The target is ArsD, the trans-acting repressor of the Escherichia coli arsenical resistance operon: MKMLTVFDPAMCCSTGVCGSDVDQVLVNFSADVQWLKGRGVQIERYNLAHEPMSFVENEKAKAFLEASGAEGLPLLLLDGETVMAGRYPKRAELARWFGIPLEKVGLASTSCCGGKTSCC

The starting design is a 66-residue minibinder: NHNAAAKRMRKNEEIFELAVVIIRKEWARTGGSRARMMRMIQRLRRTIENEPERTEQVAGEILKEL

Computed backbone of the complex, before any changes:
């Protein structure tokens, strides 16, 4: 079973809206998480200020904080293995990790000749 | 019961150890006050001793304020 585990820094709000502030990267990632959950992906997020016990209980997160400090967050684990640290993935990276095709990117030319390469 | 209390104590000591590492790294990075760092650590130690059920909450508050 594939699971994405996200360890967020203390100042991160998971919606991307922290009071009156908007962080577009966090808004986009929050939307991508909902998109993955809609496709049945198991995703857990922990915030250092709210769930420090979860960081302690995960040996990868604990060791990461001991080595890099909280400044190195976020930390992302895919099935318990580190796949990213220090930034949030784009939707395409998430799709690749979970083997999800991104066929509809809003391009009108997606109807290109039923799979024939010569029409593009 | 005794097993639940022992598990809580182990978890609280692990939170304490992690918090101390993070506080020390922030102090080294910013050149902040040793006195402030020691007050944060002592606050958490007193919480573990006197109000152990609040340890995670207090640790999170300290880490947010760094």
């Amino acid at each position: 079973m594939k699971m994405l585990t996200v360890f967020d820094p203390a100042m991160c709000c998971s919606t991307g809206v922290c009071g009156s502030d908007v962080d577009q990267v966090l808004v986009n990632f929050s939307a991508d998480v909902q998109w993955l959950k809609g496709r049945g992906v198991q995703i857990e997020r922990y915030n250092l200020a709210h769930e420090p016990m979860s960081f302690v209980e995960n040996e990868k997160a604990k060791a990461f904080l001991e080595a890099s400090g909280a400044e190195g967050l976020p930390l992302l684990l895919l099935d318990g293995e580190t796949v990213m640290a220090g930034r949030y993935p784009k939707r395409a990276e998430l799709a690749r990790w979970f083997g999800i095709p991104l066929e509809k990117v809003g391009l009108a030319s997606t109807s290109c000749c039923g799979g024939k390469t010569s029409c593009c | 019961n005794h097993n639940a209390a022992a598990k809580r104590m182990r978890k609280n000591e692990e939170i304490f150890e992690l918090a101390v590492v993070i506080i020390r790294k922030e102090w080294a990075r910013t050149g902040g006050s040793r006195a402030r760092m020691m007050r944060m650590i002592q606050r958490l130690r007193r919480t573990i001793e006197n109000e152990p059920e609040r340890t995670e909450q207090v640790a999170g508050e300290i880490l947010k304020e760094l």

The site on ArsD is largely helical. The binder's first helix lies across target Met53, Val56 and Leu65, flanked by salt bridges from binder Lys11 to target Glu57 and from binder Arg29 to target Glu71. Its third helix covers target Leu48, Ala49 and Pro52, and binder Glu56 forms a hydrogen bond to the backbone of target Met53. All structures and binding outcomes here are predicted, and none has been measured.

The first mutant has leucine in place of Lys11, tryptophan in place of Ile15 and leucine in place of Gly60, a combination predicted to be severely damaging. The original residues meet target Met53, Val56 and Glu57, with Gly60 just grazing the region around target Pro52. The mutant cannot be placed reliably on ArsD. Crowding is plausible, but no single mutation can be blamed.

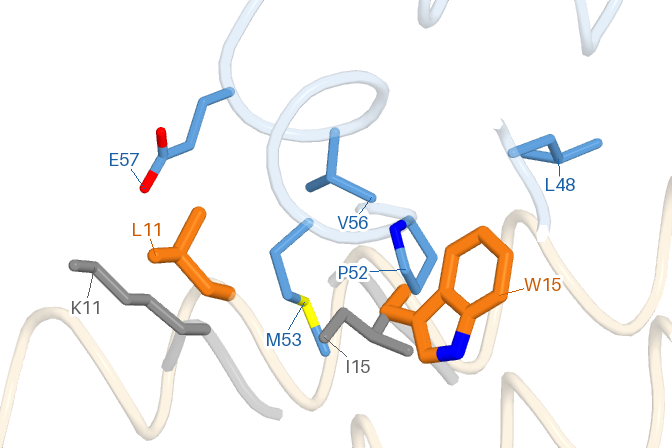
Tryptophan in place of Ile15 and leucine in place of Lys11, with old side chains gray, new ones orange, and target Leu48, Pro52, Met53, Val56 and Glu57 blue. Each close-up shows one of several predicted models, with close polar atoms joined by dashes; the text follows the consensus of the predictions, so the two can differ.

With glutamate in place of Ile15, the starting design is expected to be a far weaker binder. Isoleucine rests against target Met53 and Val56, whereas the mutant finds no convincing binding position. This nonpolar patch probably cannot repay the cost of burying a charge.

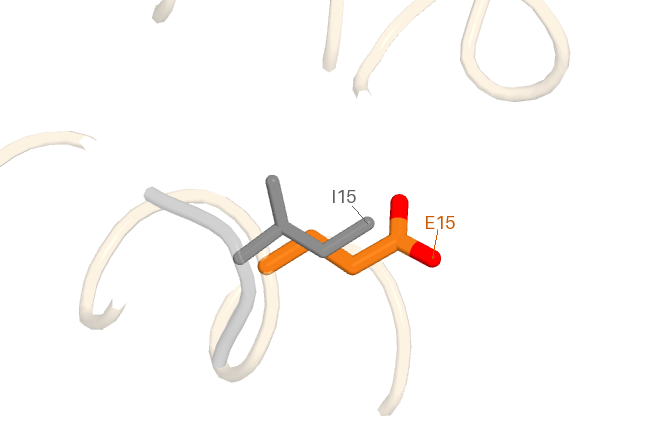
Glutamate in place of Ile15, with the old binder superimposed on the new pose.

Phenylalanine in place of Leu63 is predicted to be highly advantageous, and this mutant becomes the current lead. Leucine touches target Leu48, while the aromatic ring reaches both Leu48 and Pro52. The wider nonpolar contact may help in this particular sequence, though it need not account for so large a gain.

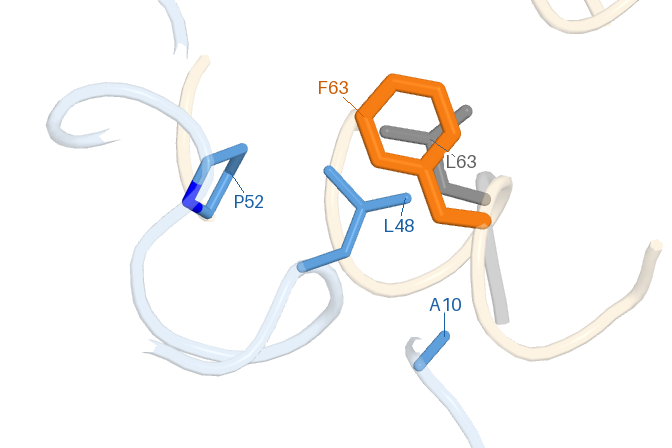
Phenylalanine in place of Leu63, beside target Ala10, Leu48 and Pro52.

The next mutant adds leucine in place of Lys11, alanine in place of Trp27 and leucine in place of Lys64. It is expected to be a stronger binder, and all three mutations are carried forward. Leu11 keeps the contact with target Met53 and also lies against Glu57, while position 27 makes no lasting contact in either form. Lys64 only brushes target Ala10, Met11 and Ala49, but leucine settles against these and Cys12. That mostly nonpolar patch should suit leucine, although the three contributions cannot be separated.

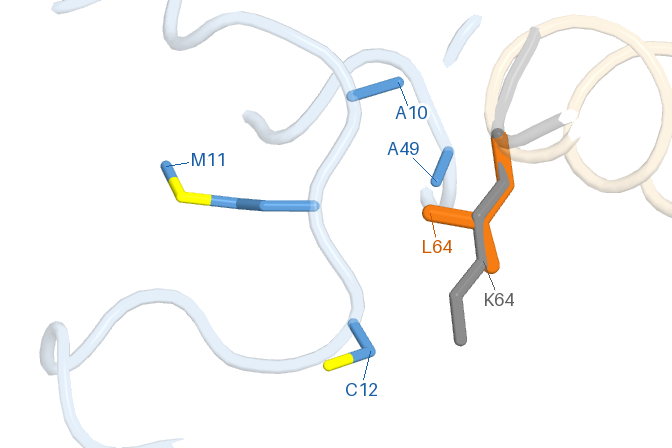
Leucine in place of Lys64, with target Ala10, Met11, Cys12 and Ala49.

Proline in place of Glu14, serine in place of Ala19 and aspartate in place of Arg46 are together predicted to be slightly damaging. Proline still touches target Val56 but loses glutamate's salt bridge to target Lys62, and it may strain the helix. The other two positions make no steady target contact. A new salt bridge from binder Lys7 to target Glu57 may partly compensate, but the current lead stays.

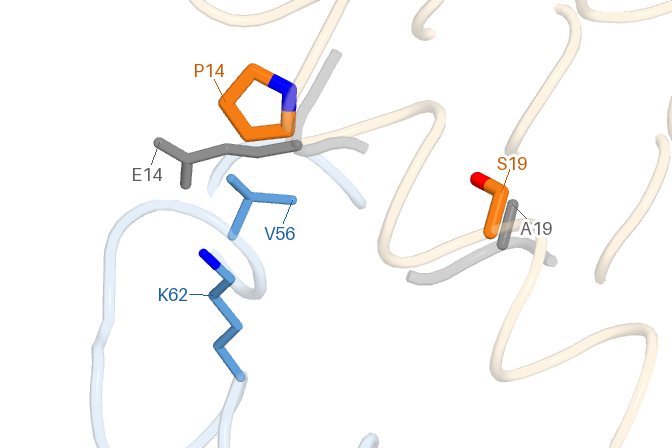
Proline in place of Glu14 and serine in place of Ala19, with target Val56 and Lys62.

Aspartate in place of Arg34 is predicted to be neutral and is not kept. Neither side chain engages ArsD from the second helix, which probably explains why reversing the charge matters little. The salt bridge from binder Arg29 to target Glu71 disappears without evident cost.

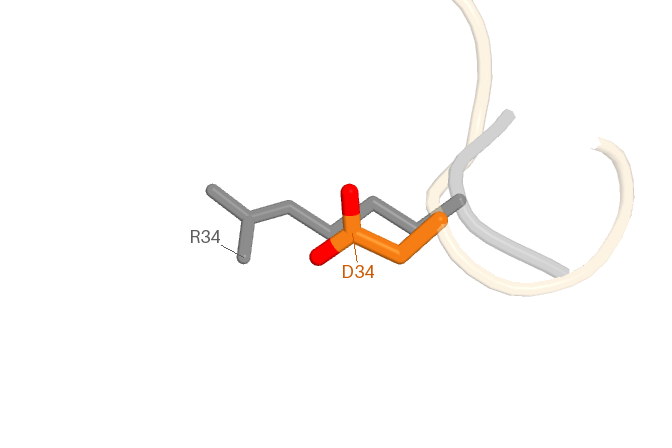
Aspartate in place of binder Arg34.

Tyrosine in place of Gly60 is expected to give a much weaker binder. Glycine sits just within reach of target Leu48, Ala49 and Pro52, and with tyrosine no reliable complex is modelled. The third helix probably approaches too closely here to admit a large side chain.

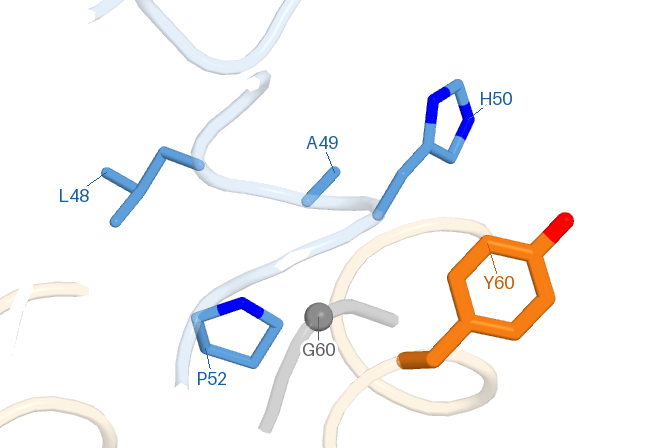
Tyrosine in place of Gly60, with target Leu48, Ala49, His50 and Pro52.

Phenylalanine in place of Ile15 is predicted to be damaging. In the current lead, isoleucine contacts target Pro52 and Val56. The ring adds target Met53, but binder Phe63 loses target Pro52 and binder Ile22 loses target Leu65. Its bulk may gain one contact by disturbing the packing nearby.

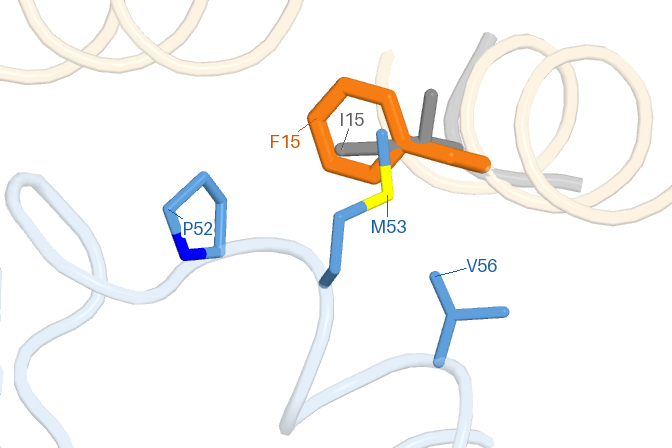
Phenylalanine in place of Ile15, beside target Pro52, Met53 and Val56.

With valine in place of Leu64, the prediction is for a weaker binder, though with some doubt. Leucine spans target Ala10, Met11, Cys12 and Ala49, whereas valine retains only Ala49. The shorter side chain appears to lack the necessary reach, and valine is also less suited to a helix.

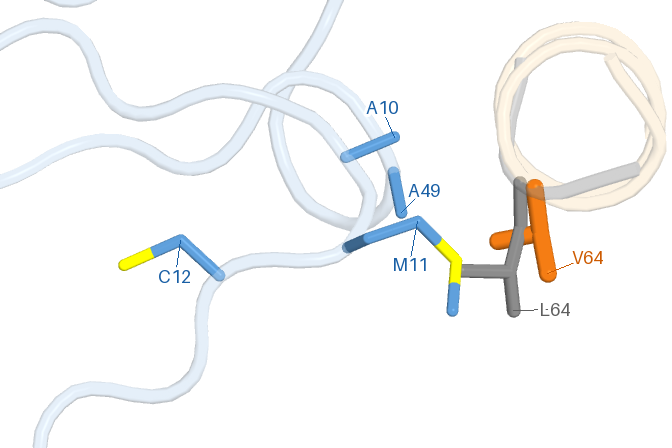
Valine in place of Leu64, with target Ala10, Met11, Cys12 and Ala49.

Leucine in place of Ile15 is predicted to be slightly advantageous and joins the current lead. It keeps target Pro52 and Val56 and adds Met53, although binder Lys25 loses target Ser68. Phenylalanine reaches the same three residues, so the difference probably lies in shape: leucine fits without parting binder Phe63 from target Pro52.

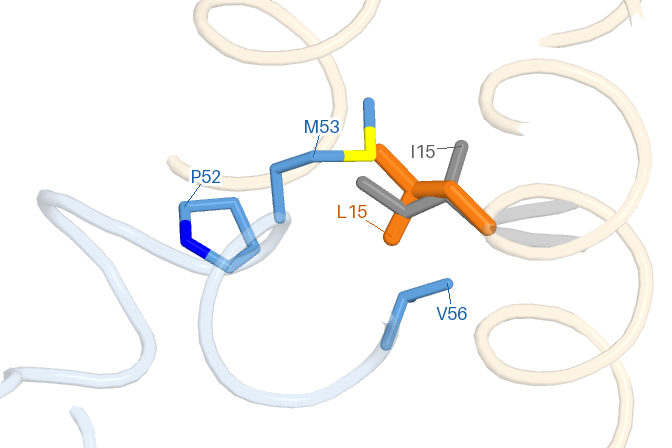
Leucine in place of Ile15, beside target Pro52, Met53 and Val56.

Valine in place of Phe63 is predicted to be tolerated, with no clear change, and is not adopted. It holds target Leu48 but gives up Pro52. Elsewhere, binder Leu18 gains target Val56 while binder Ile22 loses target Leu65. With binder Leu15 and Glu56 also covering Pro52, the ring may be dispensable.

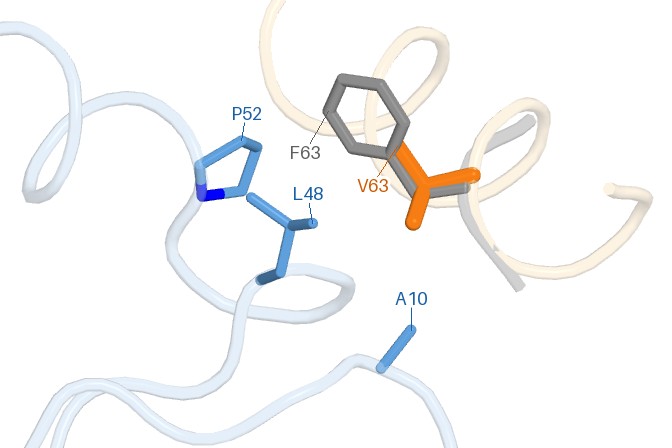
Valine in place of Phe63, with target Ala10, Leu48 and Pro52.

A mutant combining valine in place of Asn12, phenylalanine in place of Leu15 and leucine in place of Glu56 is expected to be a far weaker binder. Position 12 still only skims target Met53, and position 15 keeps its partners. Leu56 stays against target Pro52 and Met53 but loses the Glu51 contact and the hydrogen bond to the Met53 backbone. Binder Glu14 also loses its salt bridge to target Lys62. The missing polar bonds and the bulky ring may all contribute.

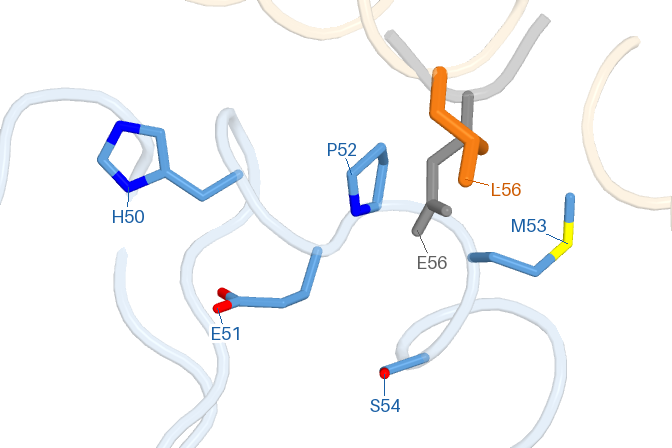
Leucine in place of binder Glu56, with target His50, Glu51, Pro52, Met53 and Ser54.

Tryptophan in place of Leu11, isoleucine in place of Ala59 and leucine in place of Gly60 are jointly predicted to be very damaging. In the current lead, Leu11 lies on target Met53 and Glu57, and the two small residues graze target Pro52. With all three enlarged, no dependable complex emerges. Crowding at position 60 would agree with the tyrosine mutant, though the other mutations may share the blame.

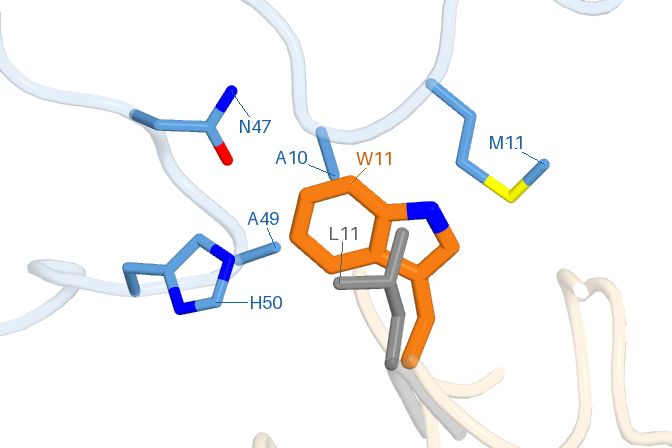
Tryptophan in place of binder Leu11, with the old binder superimposed on the new pose and target Ala10, Met11, Asn47, Ala49 and His50 drawn.

Alanine in place of Glu61 leaves predicted binding about the same, and the current lead is unchanged. Glutamate has no steady partner on ArsD, and alanine only brushes target Ala49, so the position appears peripheral.

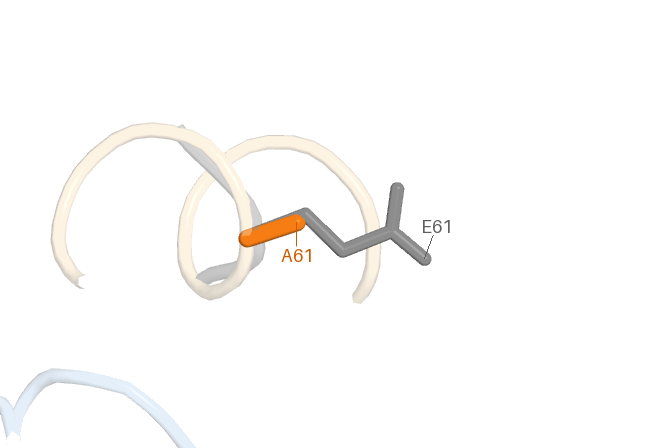
Alanine in place of binder Glu61.

Leucine in place of Phe63, a return to the starting residue, is predicted to be tolerated without clear gain or loss, and is not kept. Like valine, it contacts target Leu48 but not Pro52. Binder Leu18 and Ile22 gain contacts with target Val56 and Leu48, respectively, and may compensate. The large earlier benefit of phenylalanine thus seems to depend on the surrounding sequence.

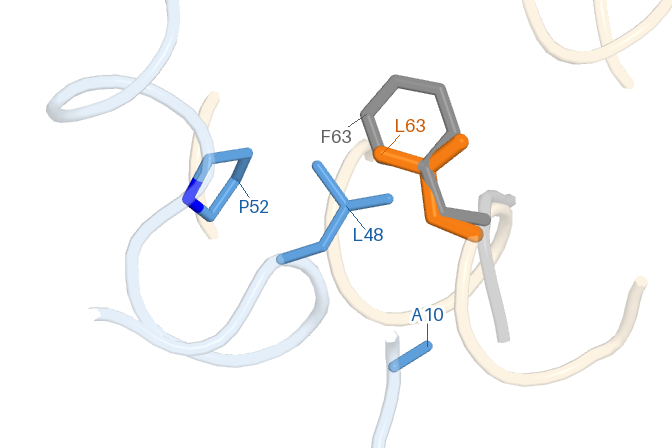
Leucine in place of Phe63, with target Ala10, Leu48 and Pro52.

Tyrosine in place of Asn12 is predicted to make little difference and is not retained. The ring rests on target Met53, which asparagine hardly reaches. Binder Leu11, Leu15 and Glu56 already surround that methionine, so further coverage may add little.

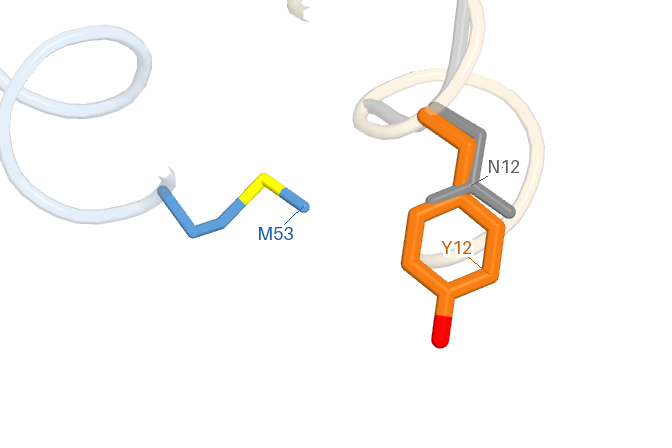
Tyrosine in place of Asn12, beside target Met53.

The best design overall carries leucine in place of Lys11, Ile15 and Lys64, alanine in place of Trp27 and phenylalanine in place of Leu63. Its interface is confidently modelled, and it is expected to be a far stronger binder than the starting design.

Its sequence is: NHNAAAKRMRLNEELFELAVVIIRKEAARTGGSRARMMRMIQRLRRTIENEPERTEQVAGEIFLEL

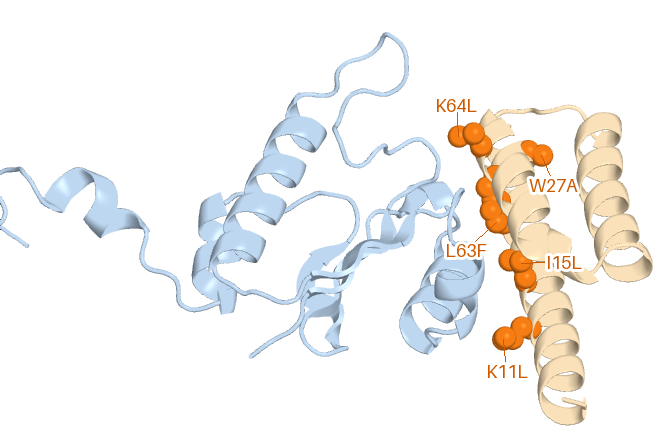
The final complex, with ArsD pale blue, the binder pale orange and side chains that differ from the start as orange spheres.

Against ArsD, the predictions favor two helices presenting a closely fitted nonpolar face. On the first, binder position 15 does best with leucine against target Pro52, Met53 and Val56, and does worse with glutamate or a bulky ring. Binder Leu11, Leu18 and Ile22 extend this face from target Met53 to Leu65. On the third helix, position 64 probably needs leucine's reach toward target Ala10 and Met11. Position 63 covers target Leu48, with phenylalanine favored in the starting sequence but leucine or valine serving about as well in the final one.

The favored design also keeps polar partners around this face: binder Glu56 at the backbone of target Met53, and binder Glu14 opposite target Lys62, although neither is tested alone. Mutations at binder positions 12, 34 and 61 offer little predicted benefit. Where the third helix passes closest to target Leu48, Ala49 and Pro52, the predictions favor keeping binder Gly60 and avoiding large side chains.